Binder mutations at a helical surface of a DUF1652 domain-containing protein

The chemical problem here is a greasy surface with a polar rim. The target, a DUF1652 domain-containing protein from Pseudomonas, offers Leu10, Ile60 and Ala61 on its helices, with Leu2 and Leu16 in nearby loops. Around them lie Glu6, His9, Ser57, Arg58 and Lys68. A binder must cover the nonpolar part while satisfying the charges and hydrogen bonds at its edge. Every structure and every binding outcome described here was computed, not measured at the bench.

Target sequence: MLSHLELRHLFESAFLPTECKCTVSSDRTISIQLINPRTRKVEVSRSAVPISGLTSSRAIANLVAELKEELRIWPIAHQDLRHNRR

Starting binder, a 92-residue minibinder: QDEIEARFRAYEHLLELAEDEFEEMGEDLNEEIRKELKEAKKELKRLIEEYEKRGGGDPSPEFRKEMMKIFEKIANLIIELAYLKEQEKKKR

Here is the predicted structure of the unmutated complex.
Amino acid sequence: MLSHLELRHLFESAFLPTECKCTVSSDRTISIQLINPRTRKVEVSRSAVPISGLTSSRAIANLVAELKEELRIWPIAHQDLRHNRR
Amino acid sequence: QDEIEARFRAYEHLLELAEDEFEEMGEDLNEEIRKELKEAKKELKRLIEEYEKRGGGDPSPEFRKEMMKIFEKIANLIIELAYLKEQEKKKR
């Protein structure tokens, strides 16, 4: 099972080039903010995620995939405008 | 040692969890998936070695793209593996 520090490093690297601010709280929860590095705007936020639900590789990968899809919805809308102009 | 190395080690540990979970449920029905997990571990080690050969530090934009590709591949592989295990349960 991954340690709290390992989980932090994993999430912080999973969304590059989008910045991830991952905070582990003393109540054994993780808060994840995905920040656009150009605008500094929080694009996706998930708070109070219990670490007890992140003990399997599947749970961790599912959370990463969910957050990536939320990011894709926002950038896809902008990319659609650019794609159509091409 | 530094933050980049710690990120690689976290994904290495994630792969080890996935391998243990696969073998715990497993027969050797899916040699291809096992091979893909081992190839992902080798690619992670190759990238760590390349990073250290450069002397560490801030990775280039191209190296960051390679990091993102392997991390995304690992996550997708674990999701695919979980999906295949669910289908095998339905057969039985």
């Amino acid at each position: 099972m991954l340690s709290h520090l390992e989980l932090r490093h994993l999430f912080e690297s999973a969304f590059l080039p989008t910045e991830c601010k991952c905070t582990v709280s003393s109540d054994r929860t993780i808060s994840i903010q995905l920040i656009n590095p150009r605008t500094r705007k929080v694009e996706v936020s998930r708070s109070a995620v219990p670490i007890s639900g992140l003990t399997s590789s599947r749970a961790i990968a599912n959370l990463v995939a969910e957050l990536k899809e939320e990011l894709r919805i926002w950038p896809i809308a902008h990319q659609d405008l650019r794609h159509n102009r091409r | 040692q530094d933050e980049i190395e710690a990120r690689f080690r976290a994904y290495e540990h994630l792969l080890e969890l996935a391998e243990d979970e696969f073998e715990e449920m497993g027969e050797d029905l899916n040699e291809e998936i096992r091979k893909e997990l081992k190839e992902a571990k080798k690619e992670l080690k190759r990238l760590i070695e390349e990073y250290e050969k450069r002397g560490g530090g801030d990775p280039s934009p191209e190296f960051r793209k390679e990091m993102m590709k392997i991390f995304e591949k690992i996550a997708n592989l674990i999701i695919e593996l979980a999906y295949l295990k669910e289908q095998e349960k339905k057969k039985r």

Two binder helices meet the target. On helix 1, Leu14 packs on the target's Leu10, Ser57 and Ile60, while His13 and Glu21 hydrogen-bond to Glu6 and Ser57. On helix 3, Met68, Phe71, Ile78, Ile79 and Ala82 complete the contact. Each mutant below is compared with the parent sequence, meaning the best design at that point.

1. The first mutant combines His13→Arg and Glu21→Asp, both on helix 1. His13 packs on the target's Leu2 and Glu6 and hydrogen-bonds to Glu6; Glu21 packs on Ser56 and Ser57 and hydrogen-bonds to Ser57. Looking at the pair, the predicted binding verdict is unfavorable, and the parent stays. The model finds no reliable placement for the mutant. Asp keeps the charge but is shorter, so it may reach Ser57 less well; the pair leaves each share unknown.

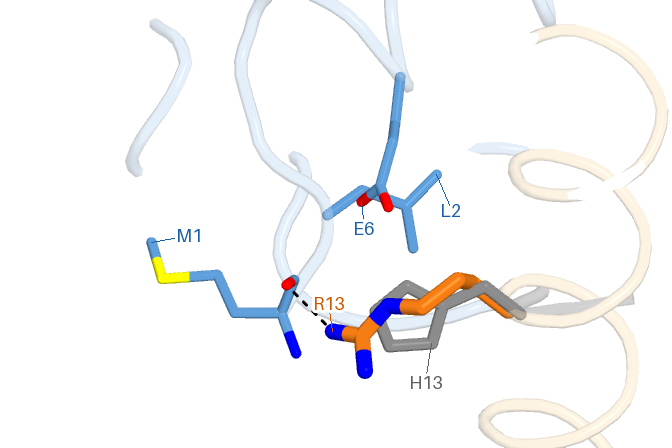
Close-up of His13→Arg, with the old side chain gray, the new one orange and the target's Met1, Leu2 and Glu6 blue. These views use one predicted model apiece and draw its polar contacts as dashes; the description keeps to bonds found in a majority of the models.

2. Arg7→Leu changes a helix 1 residue that packs on the target's His9 and Ser13. The predicted outcome is a loss of binding to the target, so the parent sequence is unchanged. No dependable bound arrangement emerges, and the contacts offer no explanation for the loss.

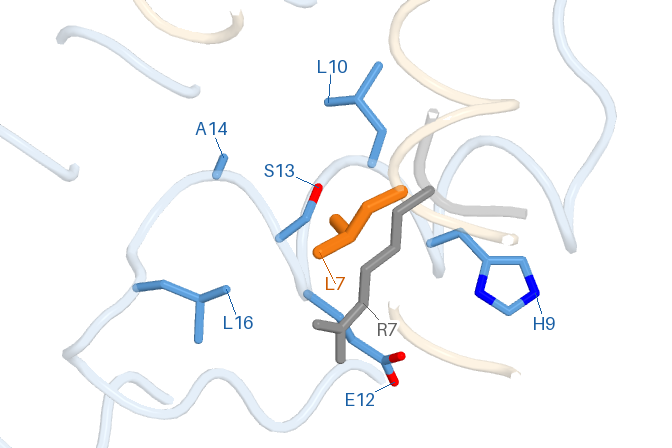
Close-up of Arg7→Leu, laid onto the earlier design's pose, with the target's His9, Leu10, Glu12, Ser13, Ala14 and Leu16.

3. Glu3→Arg and Leu14→Tyr come together on helix 1. Glu3 packs on the target's His9 and sits near the like-charged Glu12; Leu14 packs on Leu10, Ser57 and Ile60. Versus the parent, this mutant is probably much the weaker binder, and it is dropped. Its binding pose is unresolved. Tyr's hydroxyl may sit poorly among nonpolar neighbors, though Glu3→Arg could share the blame.

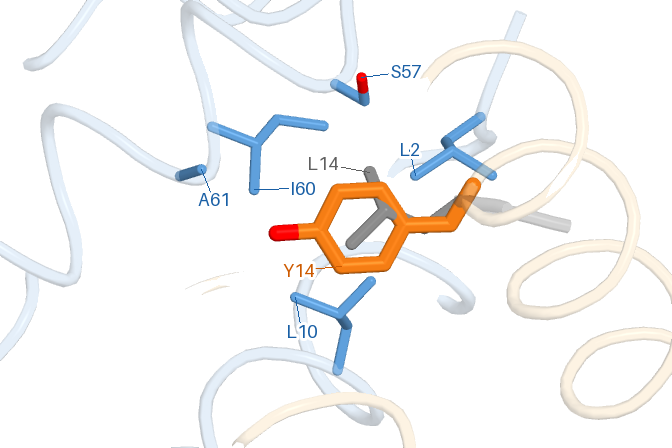
Close-up of Leu14→Tyr, with the target's Leu2, Leu10, Ser57, Ile60 and Ala61.

4. Ala6→Leu and Glu21→Leu are both on helix 1. Ala6 packs on the target's His9, and Glu21 packs on Ser56 and Ser57 with hydrogen bonds to Ser57. Binding-wise, the double mutant is predicted to be severely impaired, and the parent is kept. The model cannot place it with confidence. Leu21 cannot replace Glu's hydrogen bonds, a likely cost, but the effect of Leu6 is not separable.

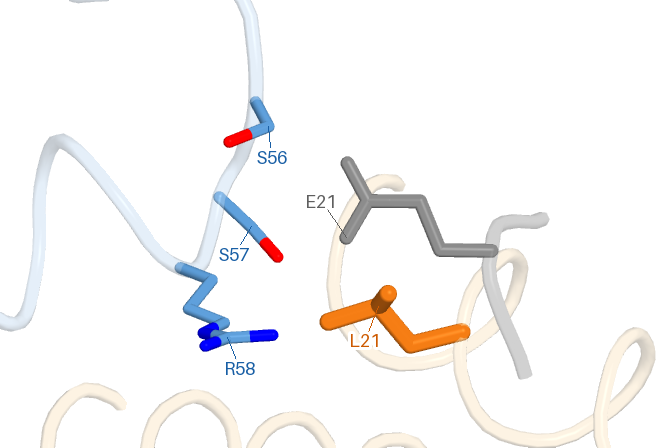
Close-up of Glu21→Leu, laid onto the earlier design's pose, with the target's Ser56, Ser57 and Arg58.

5. Leu14→Phe returns to the helix 1 residue that packs on the target's Leu10, Ser57 and Ile60. Looking at this mutation, the predicted binding verdict is favorable, and Phe14 joins the parent sequence. Phe14 keeps all three contacts, and the binder's Tyr11 now also packs on Ser13. The larger, nonpolar aromatic ring probably covers this greasy patch better than Leu.

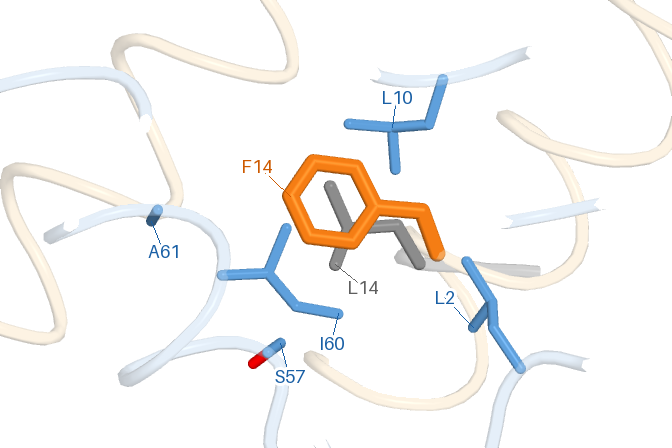
Close-up of Leu14→Phe, with the target's Leu2, Leu10, Ser57, Ile60 and Ala61.

6. Glu72→Arg and Ile78→Thr move to helix 3. Glu72 only grazes the target's Lys68, while Ile78 packs on Ser57 and Ala61. The predicted outcome is a loss of binding to the target, so neither mutation is kept. Arg72 only skims Leu16, and Thr78 keeps Ala61 but not Ser57. Elsewhere Glu3 gains a salt bridge with Arg8, yet Ala82 loses its packing on Arg58. Thr is smaller and more polar than Ile, which may weaken the packing, but the two mutations cannot be judged apart.

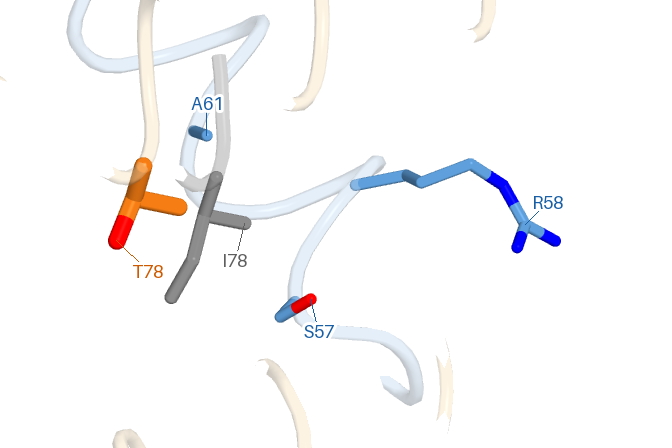
Close-up of Ile78→Thr, with the target's Ser57, Arg58 and Ala61.

7. Ala6→Tyr and Phe14→Met are tried together on helix 1. Ala6 packs on the target's His9, and Phe14 on Leu10, Ser57 and Ile60. Versus the parent, the double mutant is probably far weaker, and Phe14 stays. Again the predicted pose is not trustworthy. Met is nonpolar but lacks the aromatic ring, a plausible part of the loss; bulky Tyr6 may contribute too.

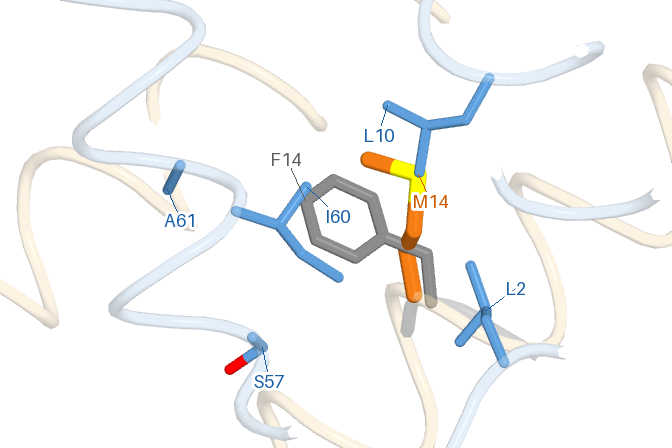
Close-up of Phe14→Met, laid onto the earlier design's pose, with the target's Leu2, Leu10, Ser57, Ile60 and Ala61.

8. Glu21→His is tested alone. In the current parent, Glu21 packs on the target's Ser56 and Ser57, hydrogen-bonds to Ser57 and to the backbone of Arg58, and forms a salt bridge with Arg58. Binding-wise, the mutant is predicted to be badly impaired, and Glu21 remains. No convincing bound structure results. His lacks Glu's negative charge, so losing the attraction to Arg58 is a likely reason.

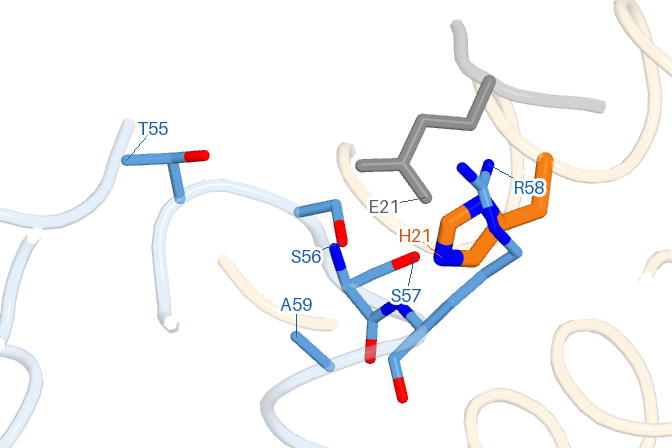
Close-up of Glu21→His, laid onto the earlier design's pose, with the target's Thr55, Ser56, Ser57, Arg58 and Ala59.

9. Glu72→Val and Ala82→His are paired on helix 3. Glu72 lies at the margin of contact with the target's Lys68, and Ala82 packs on Arg58. Looking at the pair, the predicted binding verdict is strongly favorable, and both mutations enter the parent sequence. Val72 packs on Leu16; His82 packs on Ser57 and Arg58, hydrogen-bonding to Ser57 and to the backbone of Arg58. Ile78 loses its firm packing on Ser57 and Ala61. A nonpolar side chain near Leu16 and a polar one near Ser57 both make sense, but the gain belongs to the pair.

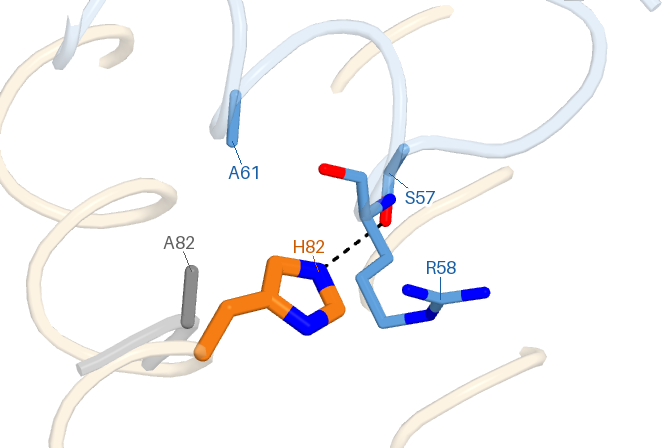
Close-up of Ala82→His, with the old binder laid onto the new pose and the target's Ser57, Arg58 and Ala61.

10. Asn76→Ala and His82→Asn are also on helix 3. Asn76 makes only marginal contact with the target's Lys68 and Trp74, while His82 packs on Ser57 and Arg58 and hydrogen-bonds to both. The predicted outcome is a large loss of binding to the target, and the parent is retained. Ala76 has no lasting contact. Asn82 turns to Ala61 and Asn62, hydrogen-bonding to Asn62, and Tyr11 loses its hydrogen bonds to the backbones of Leu10 and Ala14. Asn is smaller than His and may not hold the Ser57–Arg58 contacts, though the mutations were not separated.

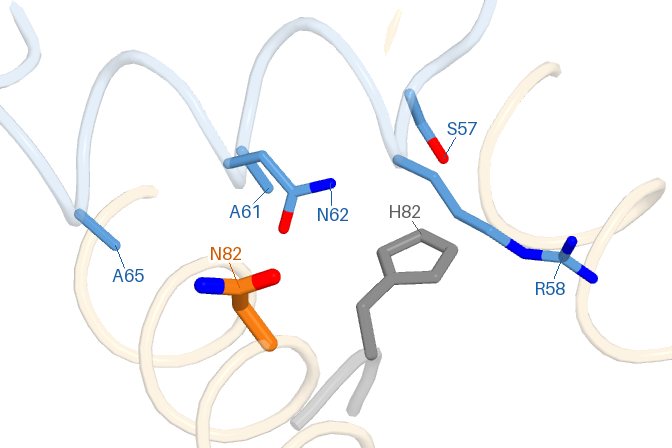
Close-up of His82→Asn, with the target's Ser57, Arg58, Ala61, Asn62 and Ala65.

11. Ala6→Gly and Arg7→Leu are neighbors on helix 1, and in the parent both residues pack on the target's His9. Versus the parent, the double mutant is probably the stronger binder, and both mutations are carried forward. Gly6 now only brushes His9, while Leu7 still packs on it. Tyr11 gains a hydrogen bond to Ser13, but Phe71 loses its packing there. Arg7→Leu alone lost in an earlier parent, so its effect seems to depend on context; the contacts do not settle why.

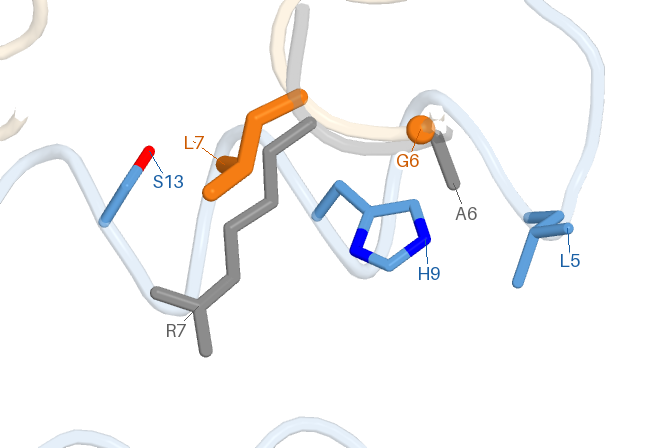
Close-up of Arg7→Leu and Ala6→Gly, with the target's Leu5, His9 and Ser13.

12. Ala10→Val enlarges a helix 1 residue that packs on the target's Glu6. Binding-wise, the mutant is predicted to be severely impaired, and Ala10 stays. Val10 packs on both Glu6 and His9, but His13 loses Met1 and His82 loses its hydrogen bond to the backbone of Arg58. The added bulk probably disturbs the neighboring fit more than its extra contact repays.

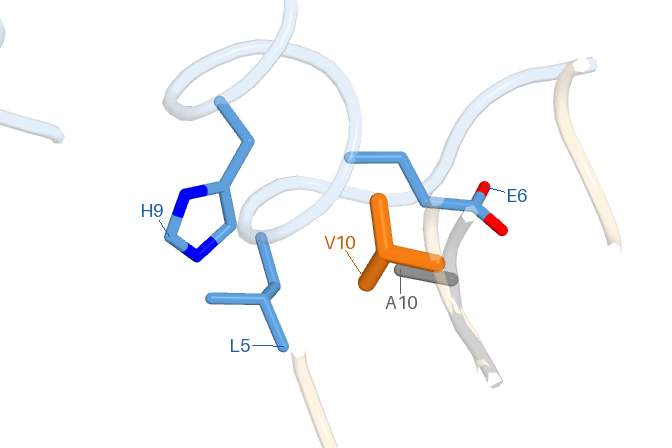
Close-up of Ala10→Val, with the old binder laid onto the new pose and the target's Leu5, Glu6 and His9.

13. His13→Arg on helix 1 comes with Met67→Ala on helix 3. His13 packs on the target's Met1, Leu2 and Glu6, with hydrogen bonds to Glu6 and the backbone of Met1; Met67 has no steady contact. Looking at the pair, the predicted binding verdict is neutral, and the parent is kept. Arg13 still packs on Leu2 and Glu6 but loses the hydrogen bonds. Its positive charge near acidic Glu6 may compensate.

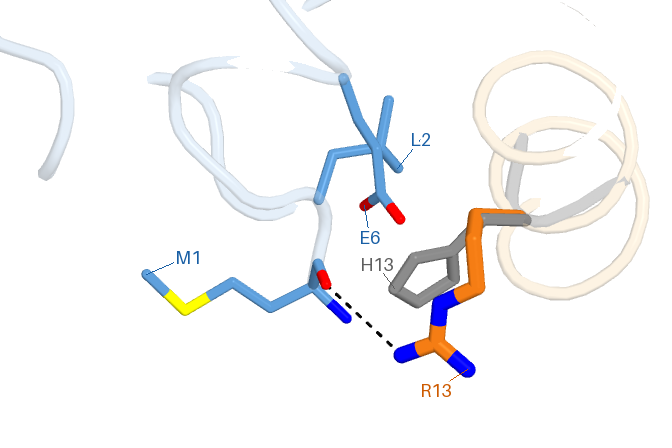
Close-up of His13→Arg, with the target's Met1, Leu2 and Glu6.

14. Ala75→Leu and Ile78→Leu are on helix 3. Ala75 lies just within reach of the target's Ala14, and Ile78 of Ser57 and Ala61. The predicted outcome is a large loss of binding to the target, so both are rejected. Leu75 packs on Ala14, Ala61 and Val64, but Leu78 has no steady contact, Val72 leaves Leu16, and His82 loses Ser57. Extra bulk may be shifting the helix's contacts, although this pair cannot show which mutation matters more.

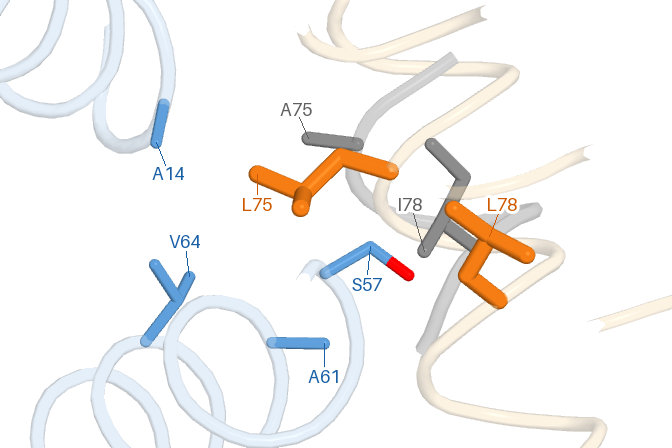
Close-up of Ala75→Leu and Ile78→Leu, with the target's Ala14, Ser57, Ala61 and Val64.

15. Ala75→Leu is now tried alone, at the same position near the target's Ala14. Versus the parent, this mutant is probably the weaker binder, and Ala75 remains. Leu75 packs on Ala14 and Val64, but Val72 loses Leu16 and Ile79 loses Ala65 and Lys68. The larger side chain probably gains its own contacts at its neighbors' expense.

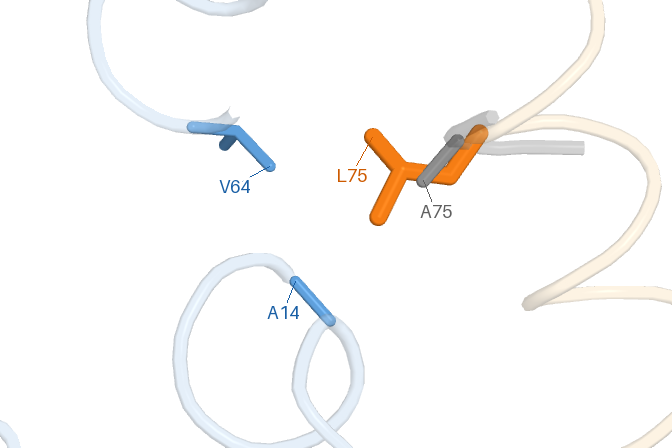
Close-up of Ala75→Leu, with the target's Ala14 and Val64.

16. Asp20→Glu changes a helix 1 residue with no steady target contact. Binding-wise, the mutant is predicted to be essentially unchanged, and the parent is kept. Glu20 also makes no steady contact. The mutation preserves the negative charge away from the interface, which fits the small effect.

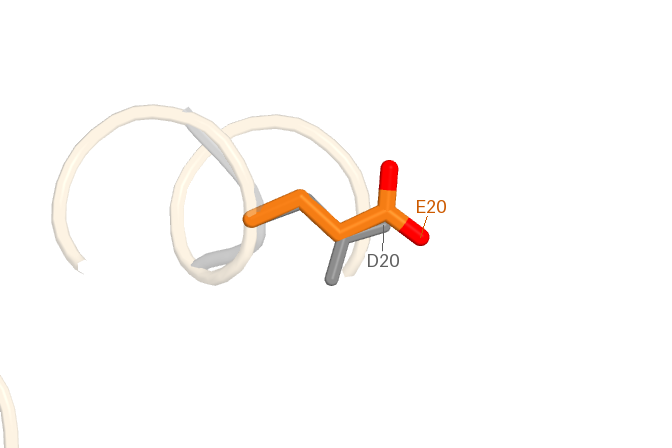
Close-up of Asp20→Glu, with no target residue close enough to be drawn.

17. Glu36→Gln lies on helix 2, where Glu36 has no steady target contact. Looking at this mutation, the predicted binding verdict is neutral, and Glu36 is retained. Gln36 does not touch the target steadily either, so removing a charge here probably has little direct influence on the interface.

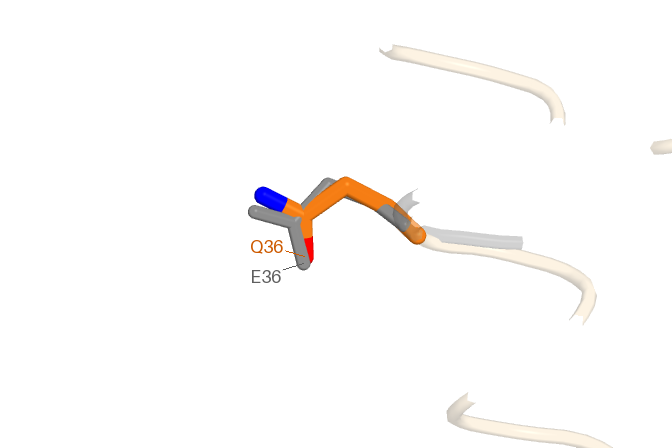
Close-up of Glu36→Gln, with no target residue close enough to be drawn.

The best design overall is the Ala6→Gly, Arg7→Leu mutant, which also carries Leu14→Phe, Glu72→Val and Ala82→His. It is predicted to bind far better than the starting design, with a confidently modelled interface.

Final binder sequence: QDEIEGLFRAYEHFLELAEDEFEEMGEDLNEEIRKELKEAKKELKRLIEEYEKRGGGDPSPEFRKEMMKIFVKIANLIIELHYLKEQEKKKR

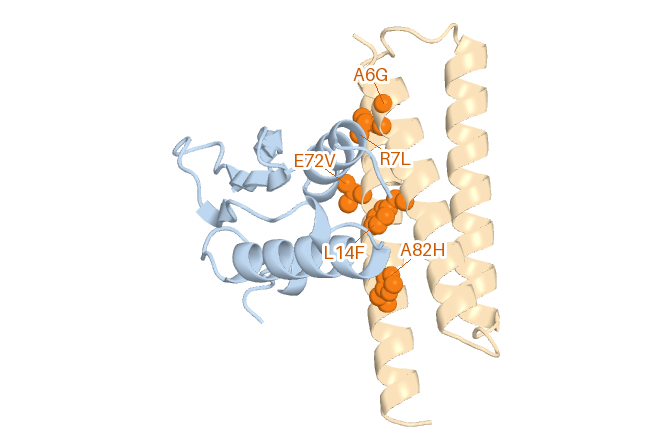
The whole final complex, with the target pale blue, the binder pale orange and the side chains that differ from the start shown as orange spheres.

What this target wants, as far as the predictions favor anything, is a nonpolar core with well-placed polar contacts at its edge. Binder position 14 favors Phe against Leu10, Ser57 and Ile60; Leu is weaker, and Tyr and Met fared badly in paired mutants. Position 21 favors Glu, whose charge and hydrogen bonds suit Ser57 and Arg58. His failed there alone, and Asp and Leu failed in pairs.

On helix 3, His82 beside Ser57 and Arg58 and Val72 against Leu16 look favorable, but they arrived together. Small Ala is preferred at positions 10 and 75, where added bulk costs binding despite new contacts. Ile78 is the safer choice, though both alternatives were tested only in pairs. Position 13 can apparently take His or Arg in the later parent.

At position 6, Gly appears in the best design, while Leu and Tyr appeared only in losing pairs; Leu7 is best regarded as dependent on its surroundings. The main things to avoid are removing the acid at 21, crowding positions 10 and 75, and counting a new contact as a gain without checking what its neighbors lose.